Fitting a minibinder to an XRE family regulator

The surface covered by the binder is formed by two helical stretches of the target and the segment that follows the second, a mixture of hydrophobic, small polar and acidic side chains. The target is an XRE family transcriptional regulator from Alteromonas, possibly a single domain of it.

Target sequence: MTLKEWFQKHKSLDMRMKLAEKADSTVGYLNQLAYTPKKASVSMCAALYSASVELTPGEVIFPEDERPDIAEVFSTKQQHEEESKAA

The starting binder has 67 residues: SEINYQILFKGAVLKAKKIKTVKEARRSFRLQKKLIEDDPGPEATKKKFIKKREKFIKKHIKKIRSQ

In silico complex, binder last:
């Protein structure tokens, strides 16, 4: 899912603050990424992926969903599926 | 942080393993390099990961050519 979709499912400030903390960011910056044309850096996409896997493992923010151009260069959806089965 | 670049590198390796042509391998490296250069992270760290990806892609091209 995208960060916007994740925010639509998790409207509490507490959950959004937890995601931001795990991504080494702020709720304010994540609001900009979710609701404005501002594009997340590839490192921020990786941080959101790692944070969402930890906080809400069934509702993962994939870099490919935030930045479709990233899908051409790496495969987090396949990596995540394989790591979930190995656990 | 460096962990974010490590995640990106791991995903790039998985994608590269599916690349069967030299042309696609070179295009993939150019895109990876551009994405990292545009990232606001520390320049020394970015340069290290670009070098790491360059070494991997050169090795993968040798593998493609040997098949």
């Amino acid at each position: 899912m995208t960060l916007k979709e994740w925010f639509q499912k998790h409207k509490s400030l507490d959950m959004r603050m937890k995601l931001a903390e795990k991504a080494d960011s702020t709720v304010g910056y994540l609001n900009q990424l979710a609701y404005t044309p501002k594009k997340a850096s590839v490192s921020m996409c990786a941080a959101l992926y790692s944070a969402s896997v930890e906080l809400t493992p069934g509702e993962v923010i994939f870099p490919e969903d935030e930045r479709p151009d990233i899908a051409e260069v790496f495969s987090t959806k396949q990596q995540h599926e394989e790591e979930s089965k190995a656990a | 942080s460096e962990i974010n670049y490590q995640i990106l590198f791991k995903g790039a390796v998985l994608k590269a393993k599916k690349i069967k042509t030299v042309k696609e391998a070179r295009r993939s490296f150019r895109l990876q390099k551009k994405l990292i250069e545009d990232d606001p992270g520390p320049e020394a760290t970015k340069k290290k990961f670009i070098k790491k990806r360059e070494k991997f892609i050169k090795k993968h091209i040798k593998k493609i050519r040997s098949q």

All structures and binding effects here are computed, not measured. Each mutant is made from the working design, the best so far, and compared with it.

The first mutant swaps Leu35 to Phe in the binder's second helix, where the leucine rests against target Val42. Once the swap is made, the binder is predicted to grip more tightly. The ring lies against target Asp69, Ile70, Val73 and Phe74, and probably covers this largely hydrophobic patch better than leucine can. Although binder Gly11 loses a backbone hydrogen bond to target Ser75, Phe35 enters the working design.

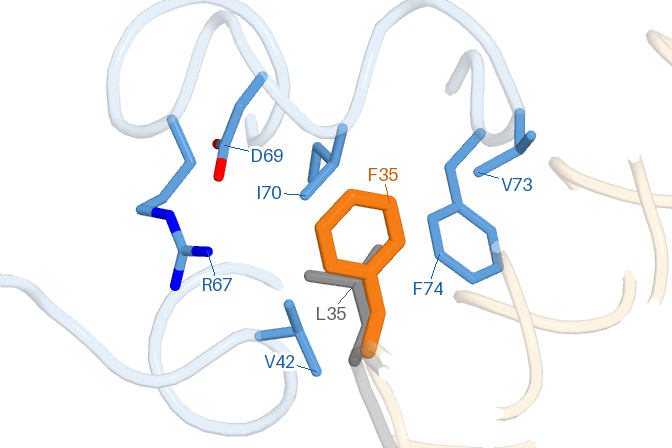
Leu35 to Phe near target Val42, Ile70, Val73 and Phe74, with the old side chain gray, the new one orange and target residues blue. Here and below, any dashes link polar atoms that lie close in one sampled model; only those that persist from model to model count as bonds in the text.

Asp39 to Lys and Pro40 to Met come together in a binder loop. The aspartate hydrogen-bonds to target Ser41 and Ser43 and to the backbone of Val42 and Ser43, while the proline touches Ser41. For this mutant, computed binding is far worse, and no reliable bound arrangement emerges. Lysine cannot accept those backbone hydrogen bonds and methionine may loosen the loop, but the effects cannot be separated.

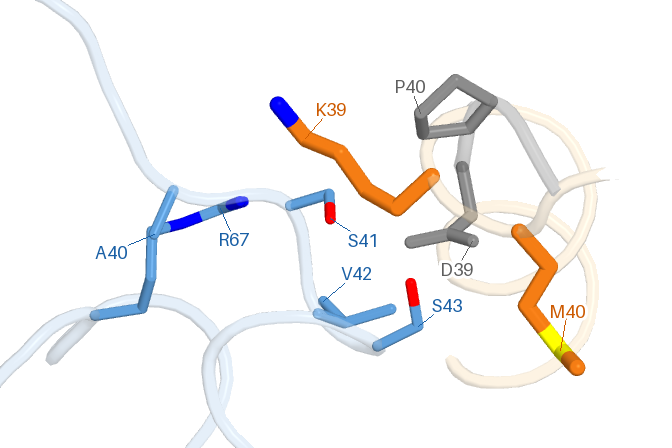
Asp39 to Lys and Pro40 to Met, overlaid on the earlier pose beside target Ser41, Val42 and Ser43.

Phe35 to Val changes the binder residue that contacts target Asp69, Ile70, Val73 and Phe74. The swap weakens predicted affinity. Valine reaches Val42, Ile70 and Phe74 but leaves Asp69 and Val73, suggesting that hydrophobicity is not enough here without size. Phe35 stays.

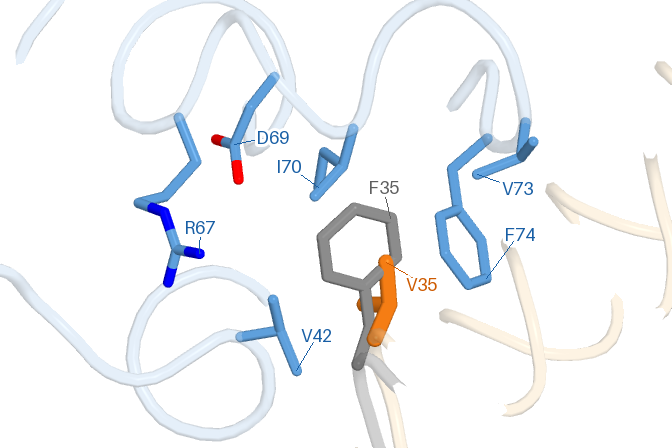
Phe35 to Val among target Val42, Asp69, Ile70, Val73 and Phe74.

Gly11 to Ala adds a methyl group in the binder's first helix, where the glycine backbone hydrogen-bonds to target Gln79. With alanine in place, the target is engaged better in the model. Ala11 nestles against target Phe74, Ser75 and Thr76, and the backbone bond to Ser75 returns. Elsewhere, binder Gln32 gains a hydrogen bond to the target's Val73 backbone, and binder Phe49 meets Phe74. The methyl probably fills a small gap and steadies the helix. Ala11 is kept.

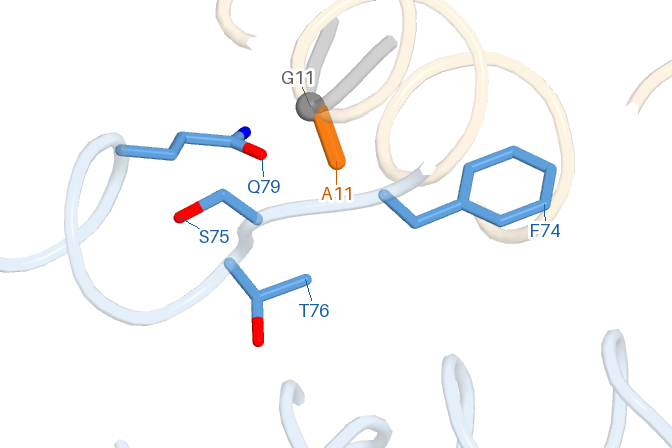
Gly11 to Ala beside target Phe74, Ser75, Thr76 and Gln79.

The next mutant pairs Lys15 to Ser with Ile36 to Trp. The binder's lysine lies along target Glu72 through Ser75 and hydrogen-bonds to the Ala71 backbone; its isoleucine touches Phe74. The predicted outcome is a loss of affinity. Serine bonds to the Glu72 backbone but packs only against Val73, while tryptophan still meets only Phe74. Lost coverage or added bulk could be responsible, and neither swap is retained.

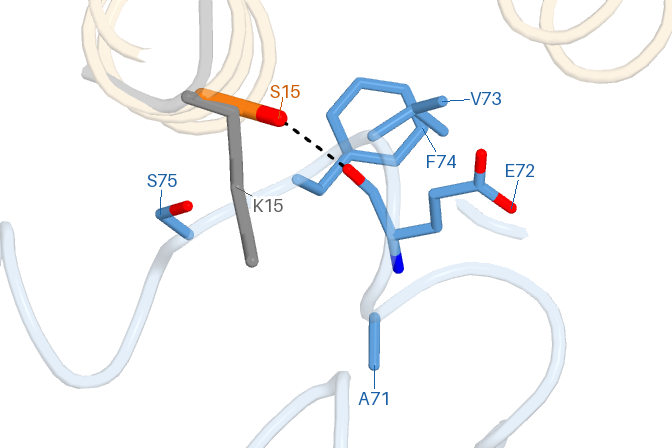
Lys15 to Ser along target Ala71 through Ser75.

Lys10 to Ala and Ala12 to His both fall in the binder's first helix, where the lysine touches target Gln79 and the alanine touches Phe74. If tested, this mutant is expected to fall far behind the working design. The model cannot place it on the target with confidence. Histidine may be too large for the space beside Phe74, though removing the lysine could also matter.

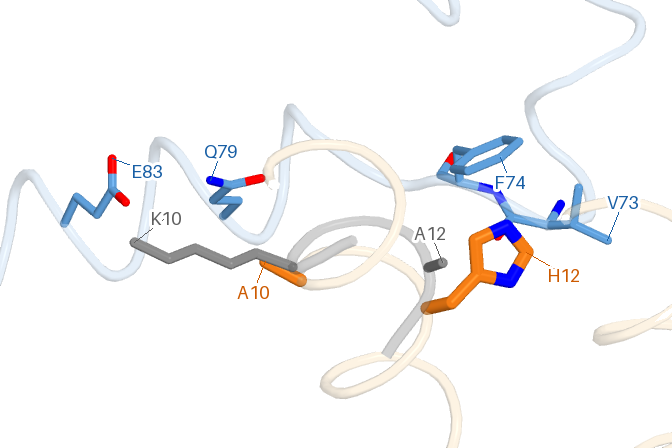
Lys10 to Ala and Ala12 to His, overlaid on the earlier pose near target Phe74 and Gln79.

Ser28 to Ala removes a hydroxyl from the binder's second helix, at a position that only grazes target Val73. Once it is made, the binder should grip about as tightly as before, by prediction. Alanine makes the same glancing contact, so the hydroxyl appears to contribute little. The working design keeps serine.

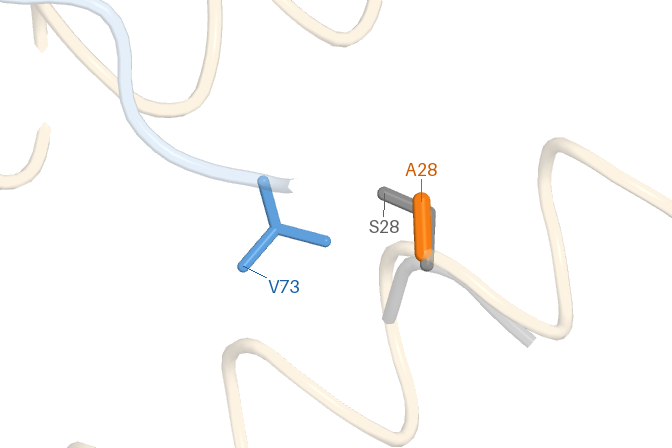
Ser28 to Ala near target Val73.

Glu2 to Asn and Ile3 to Lys alter the start of the binder, where neither residue has a lasting contact with the target. For this pair, the interface is computed to bind better. Asn2 remains out of contact and Lys3 just brushes target Ser50, so the contacts do not explain the gain. Both swaps are carried forward, with neither credited alone.

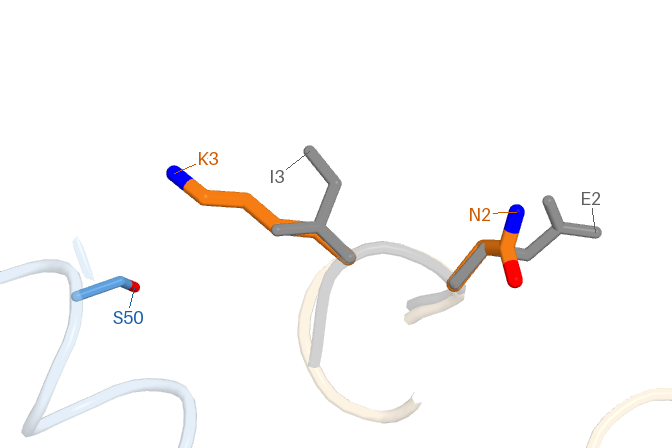
Glu2 to Asn and Ile3 to Lys, with target Ser50.

Asp39 to Gln changes the binder loop residue that hydrogen-bonds to target Ser43 and the backbone of Val42 and Ser43. The swap sharply weakens predicted affinity, leaving no dependable pose. These target residues begin a helix, where exposed backbone NH groups suit a short, negatively charged acceptor. Glutamine is polar but longer and neutral, and probably cannot cap the helix in the same way. Asp39 stays.

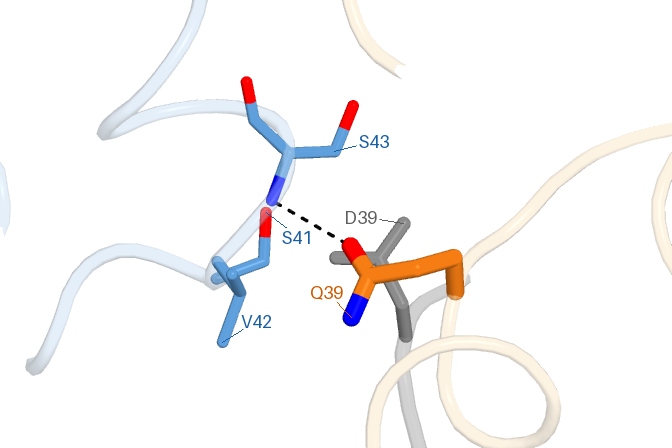
Asp39 to Gln beside target Ser41, Val42 and Ser43.

Phe49 to Met lies in the binder's third helix, where the ring makes only marginal contact with target Phe74. With methionine in place, modelled engagement is worse than in the working design. Met49 has no persistent target contact, and binder Gln32 loses its bond to the Val73 backbone. The ring may matter chiefly by supporting the binder's own helices, and it is retained.

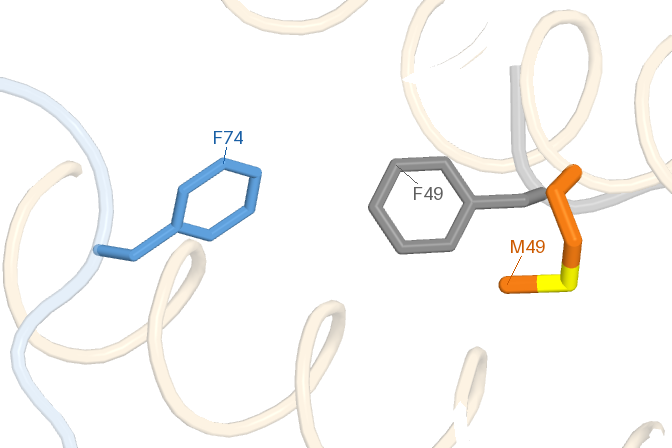
Phe49 to Met near target Phe74.

Leu8 to Phe enlarges a residue of the binder's first helix that sits against target Val42, Ala46 and Phe74. The prediction is a loss of affinity. The ring keeps those partners and adds Pro63 and Ile70, but binder Lys15 loses Phe74 and Ser75, and Gln32 loses its bond to Val73. The extra bulk seems to displace neighboring contacts, so touching more of the target need not mean fitting it better. Leu8 stays.

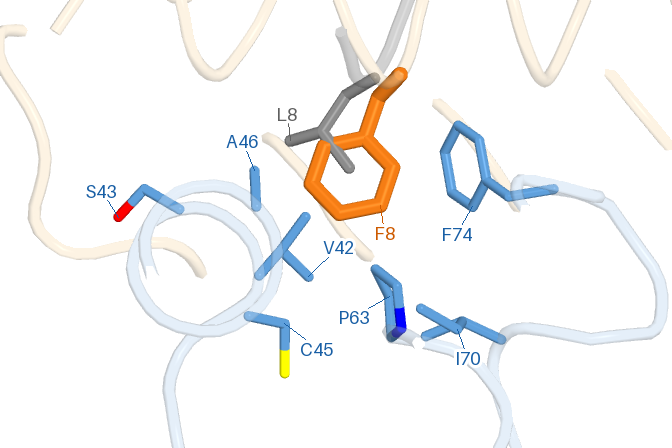
Leu8 to Phe among target Val42, Ala46, Pro63, Ile70 and Phe74.

Lys15 to Phe is combined with Phe35 to Val. In the binder, the lysine spans target Glu72 through Ser75, and the phenylalanine covers Asp69, Ile70, Val73 and Phe74. On testing, the mutant is predicted to trail the working design by a wide margin. Phe15 misses Ser75, and Val35 again gives up Asp69 and Val73. Valine was already unfavorable alone, and the larger drop hints that Phe15 adds a cost. Both are set aside.

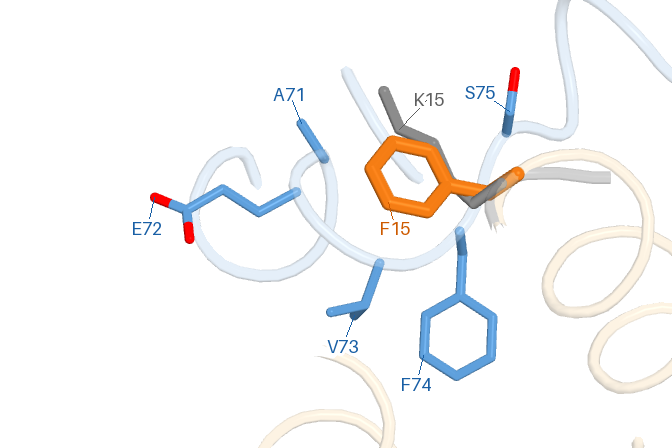
Lys15 to Phe along target Ala71 through Ser75.

Lys15 to Tyr is then made alone, replacing the binder side chain that runs along target Glu72 through Ser75. With this swap made, the modelled grip is looser. Tyrosine hydrogen-bonds to the Glu72 backbone and retains Glu72, Val73 and Phe74, but loses Ser75. Like serine and phenylalanine, it lacks lysine's flexible reach and positive charge, which may suit this stretch beside an acidic residue. Lys15 remains.

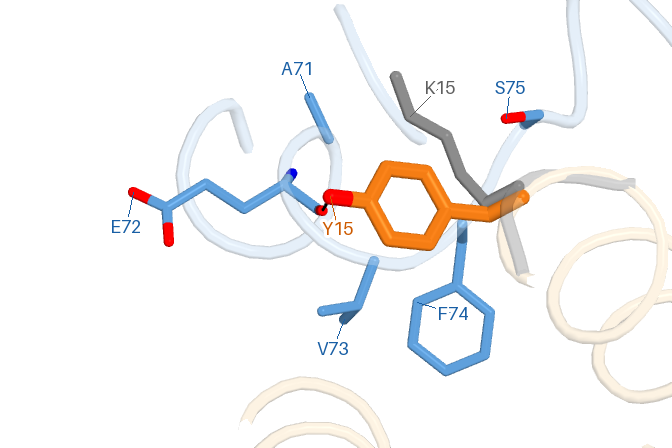
Lys15 to Tyr beside target Glu72, Val73, Phe74 and Ser75.

Ser28 to Phe puts a ring where the binder's serine skims target Val73. For this mutant, the interface is predicted to bind worse. The ring makes fuller contact with Val73, but binder Gln32 no longer bonds to that residue's backbone. Since alanine was tolerated, the position probably has room only for something small, and serine stays.

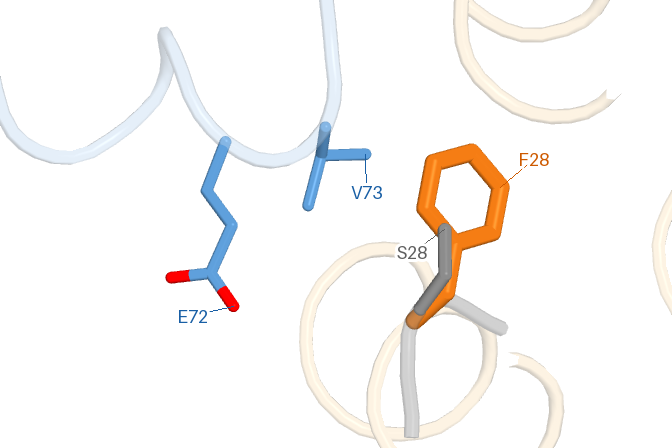
Ser28 to Phe near target Glu72 and Val73.

Ile7 to Tyr accompanies Phe35 to Tyr. The binder's isoleucine rests on target Ala46 and Tyr49, and its phenylalanine on Asp69, Ile70, Val73 and Phe74. Together the swaps leave predicted affinity about as it is. Tyr7 keeps Tyr49 and trades Ala46 for Thr76, Gln79 and Glu83, bonding to the Thr76 backbone. Tyr35 adds Val42 and hydrogen bonds to Asp69. The new bonds may only repay the cost of shedding water, or the swaps may offset each other. Neither is adopted.

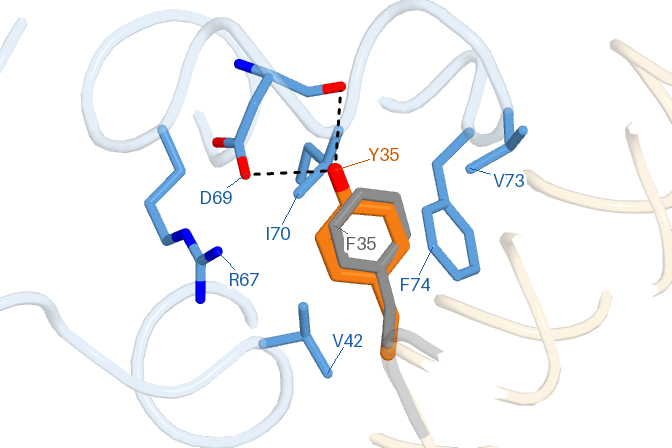
Phe35 to Tyr among target Val42, Asp69, Ile70, Val73 and Phe74.

Ile36 to Val and Asp39 to Gly shorten two binder residues, one touching target Phe74 and the other hydrogen-bonding to Val42 and Ser43. With both in place, computed engagement is far worse. Val36 leaves Phe74 and scarcely reaches Val42, while Gly39 merely brushes Ser41. Losing the helix cap is a likely cause, given the glutamine mutant, although the valine may contribute. The working design is unchanged.

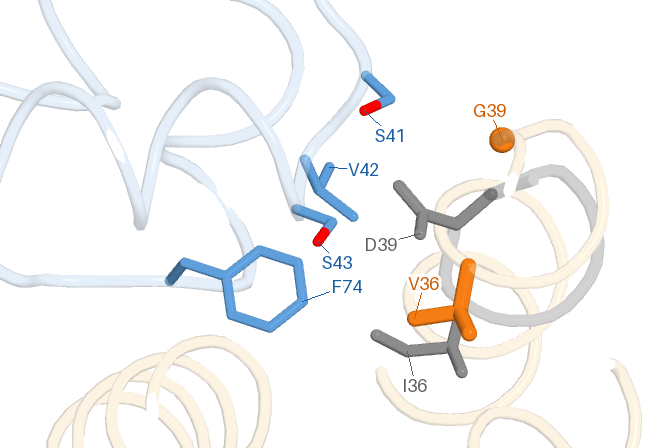
Ile36 to Val and Asp39 to Gly, with target Ser41, Val42, Ser43 and Phe74.

Gln32 to Tyr changes a residue of the binder's second helix that contacts target Val73 and Phe74 and hydrogen-bonds to the Val73 backbone. The predicted outcome is a gain of affinity. Tyrosine keeps both partners without the hydrogen bond, while binder Lys15 loses Phe74 and Ser75 and binder Lys18 loses a bond to target Gln78. A broad ring against two hydrophobic side chains apparently outweighs these losses. Tyr32 is kept.

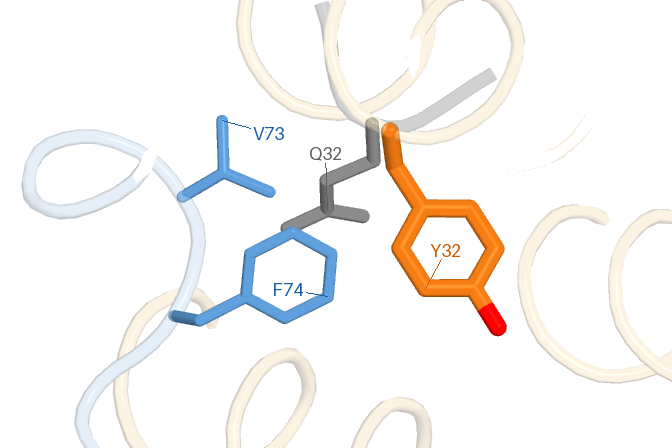
Gln32 to Tyr against target Val73 and Phe74.

This last mutant is the best design overall, carrying Asn2, Lys3, Ala11, Tyr32 and Phe35. Its interface is modelled with confidence, and its predicted binding is far better than that of the starting binder.

Final sequence: SNKNYQILFKAAVLKAKKIKTVKEARRSFRLYKKFIEDDPGPEATKKKFIKKREKFIKKHIKKIRSQ

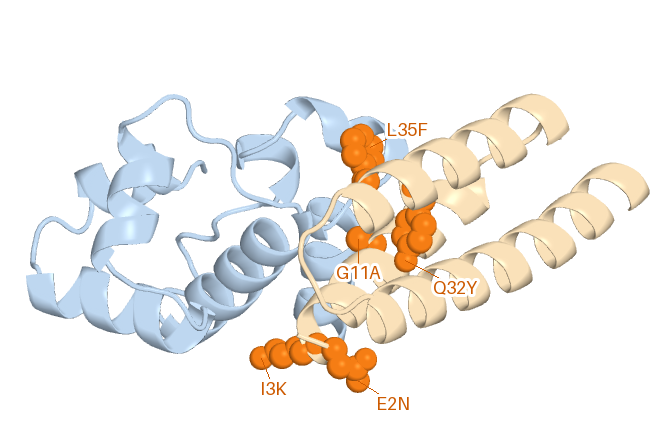
The final complex, with the target pale blue, the binder pale orange and side chains that differ from the start as orange spheres.

The predictions favor a binder that covers target Val42, Ile70, Val73 and Phe74 with hydrophobic side chains of well-matched size. That means aromatic rings at binder positions 32 and 35, leucine at 8, and alanine at 11, close against Phe74, Ser75 and Thr76. Phe49 is worth keeping despite its slight contact, and Ala12 and Ile36 are prudent choices, though neither was changed alone.

Around this center, the predictions favor Asp39 capping the target helix at Val42 and Ser43, and Lys15 beside Glu72, which also forms a salt bridge with binder Arg27. Asn2 and Lys3 help as a pair, for unclear reasons. The swaps to avoid are those that replace Asp39 or Lys15, shrink position 35, or add a ring at 8 or 28.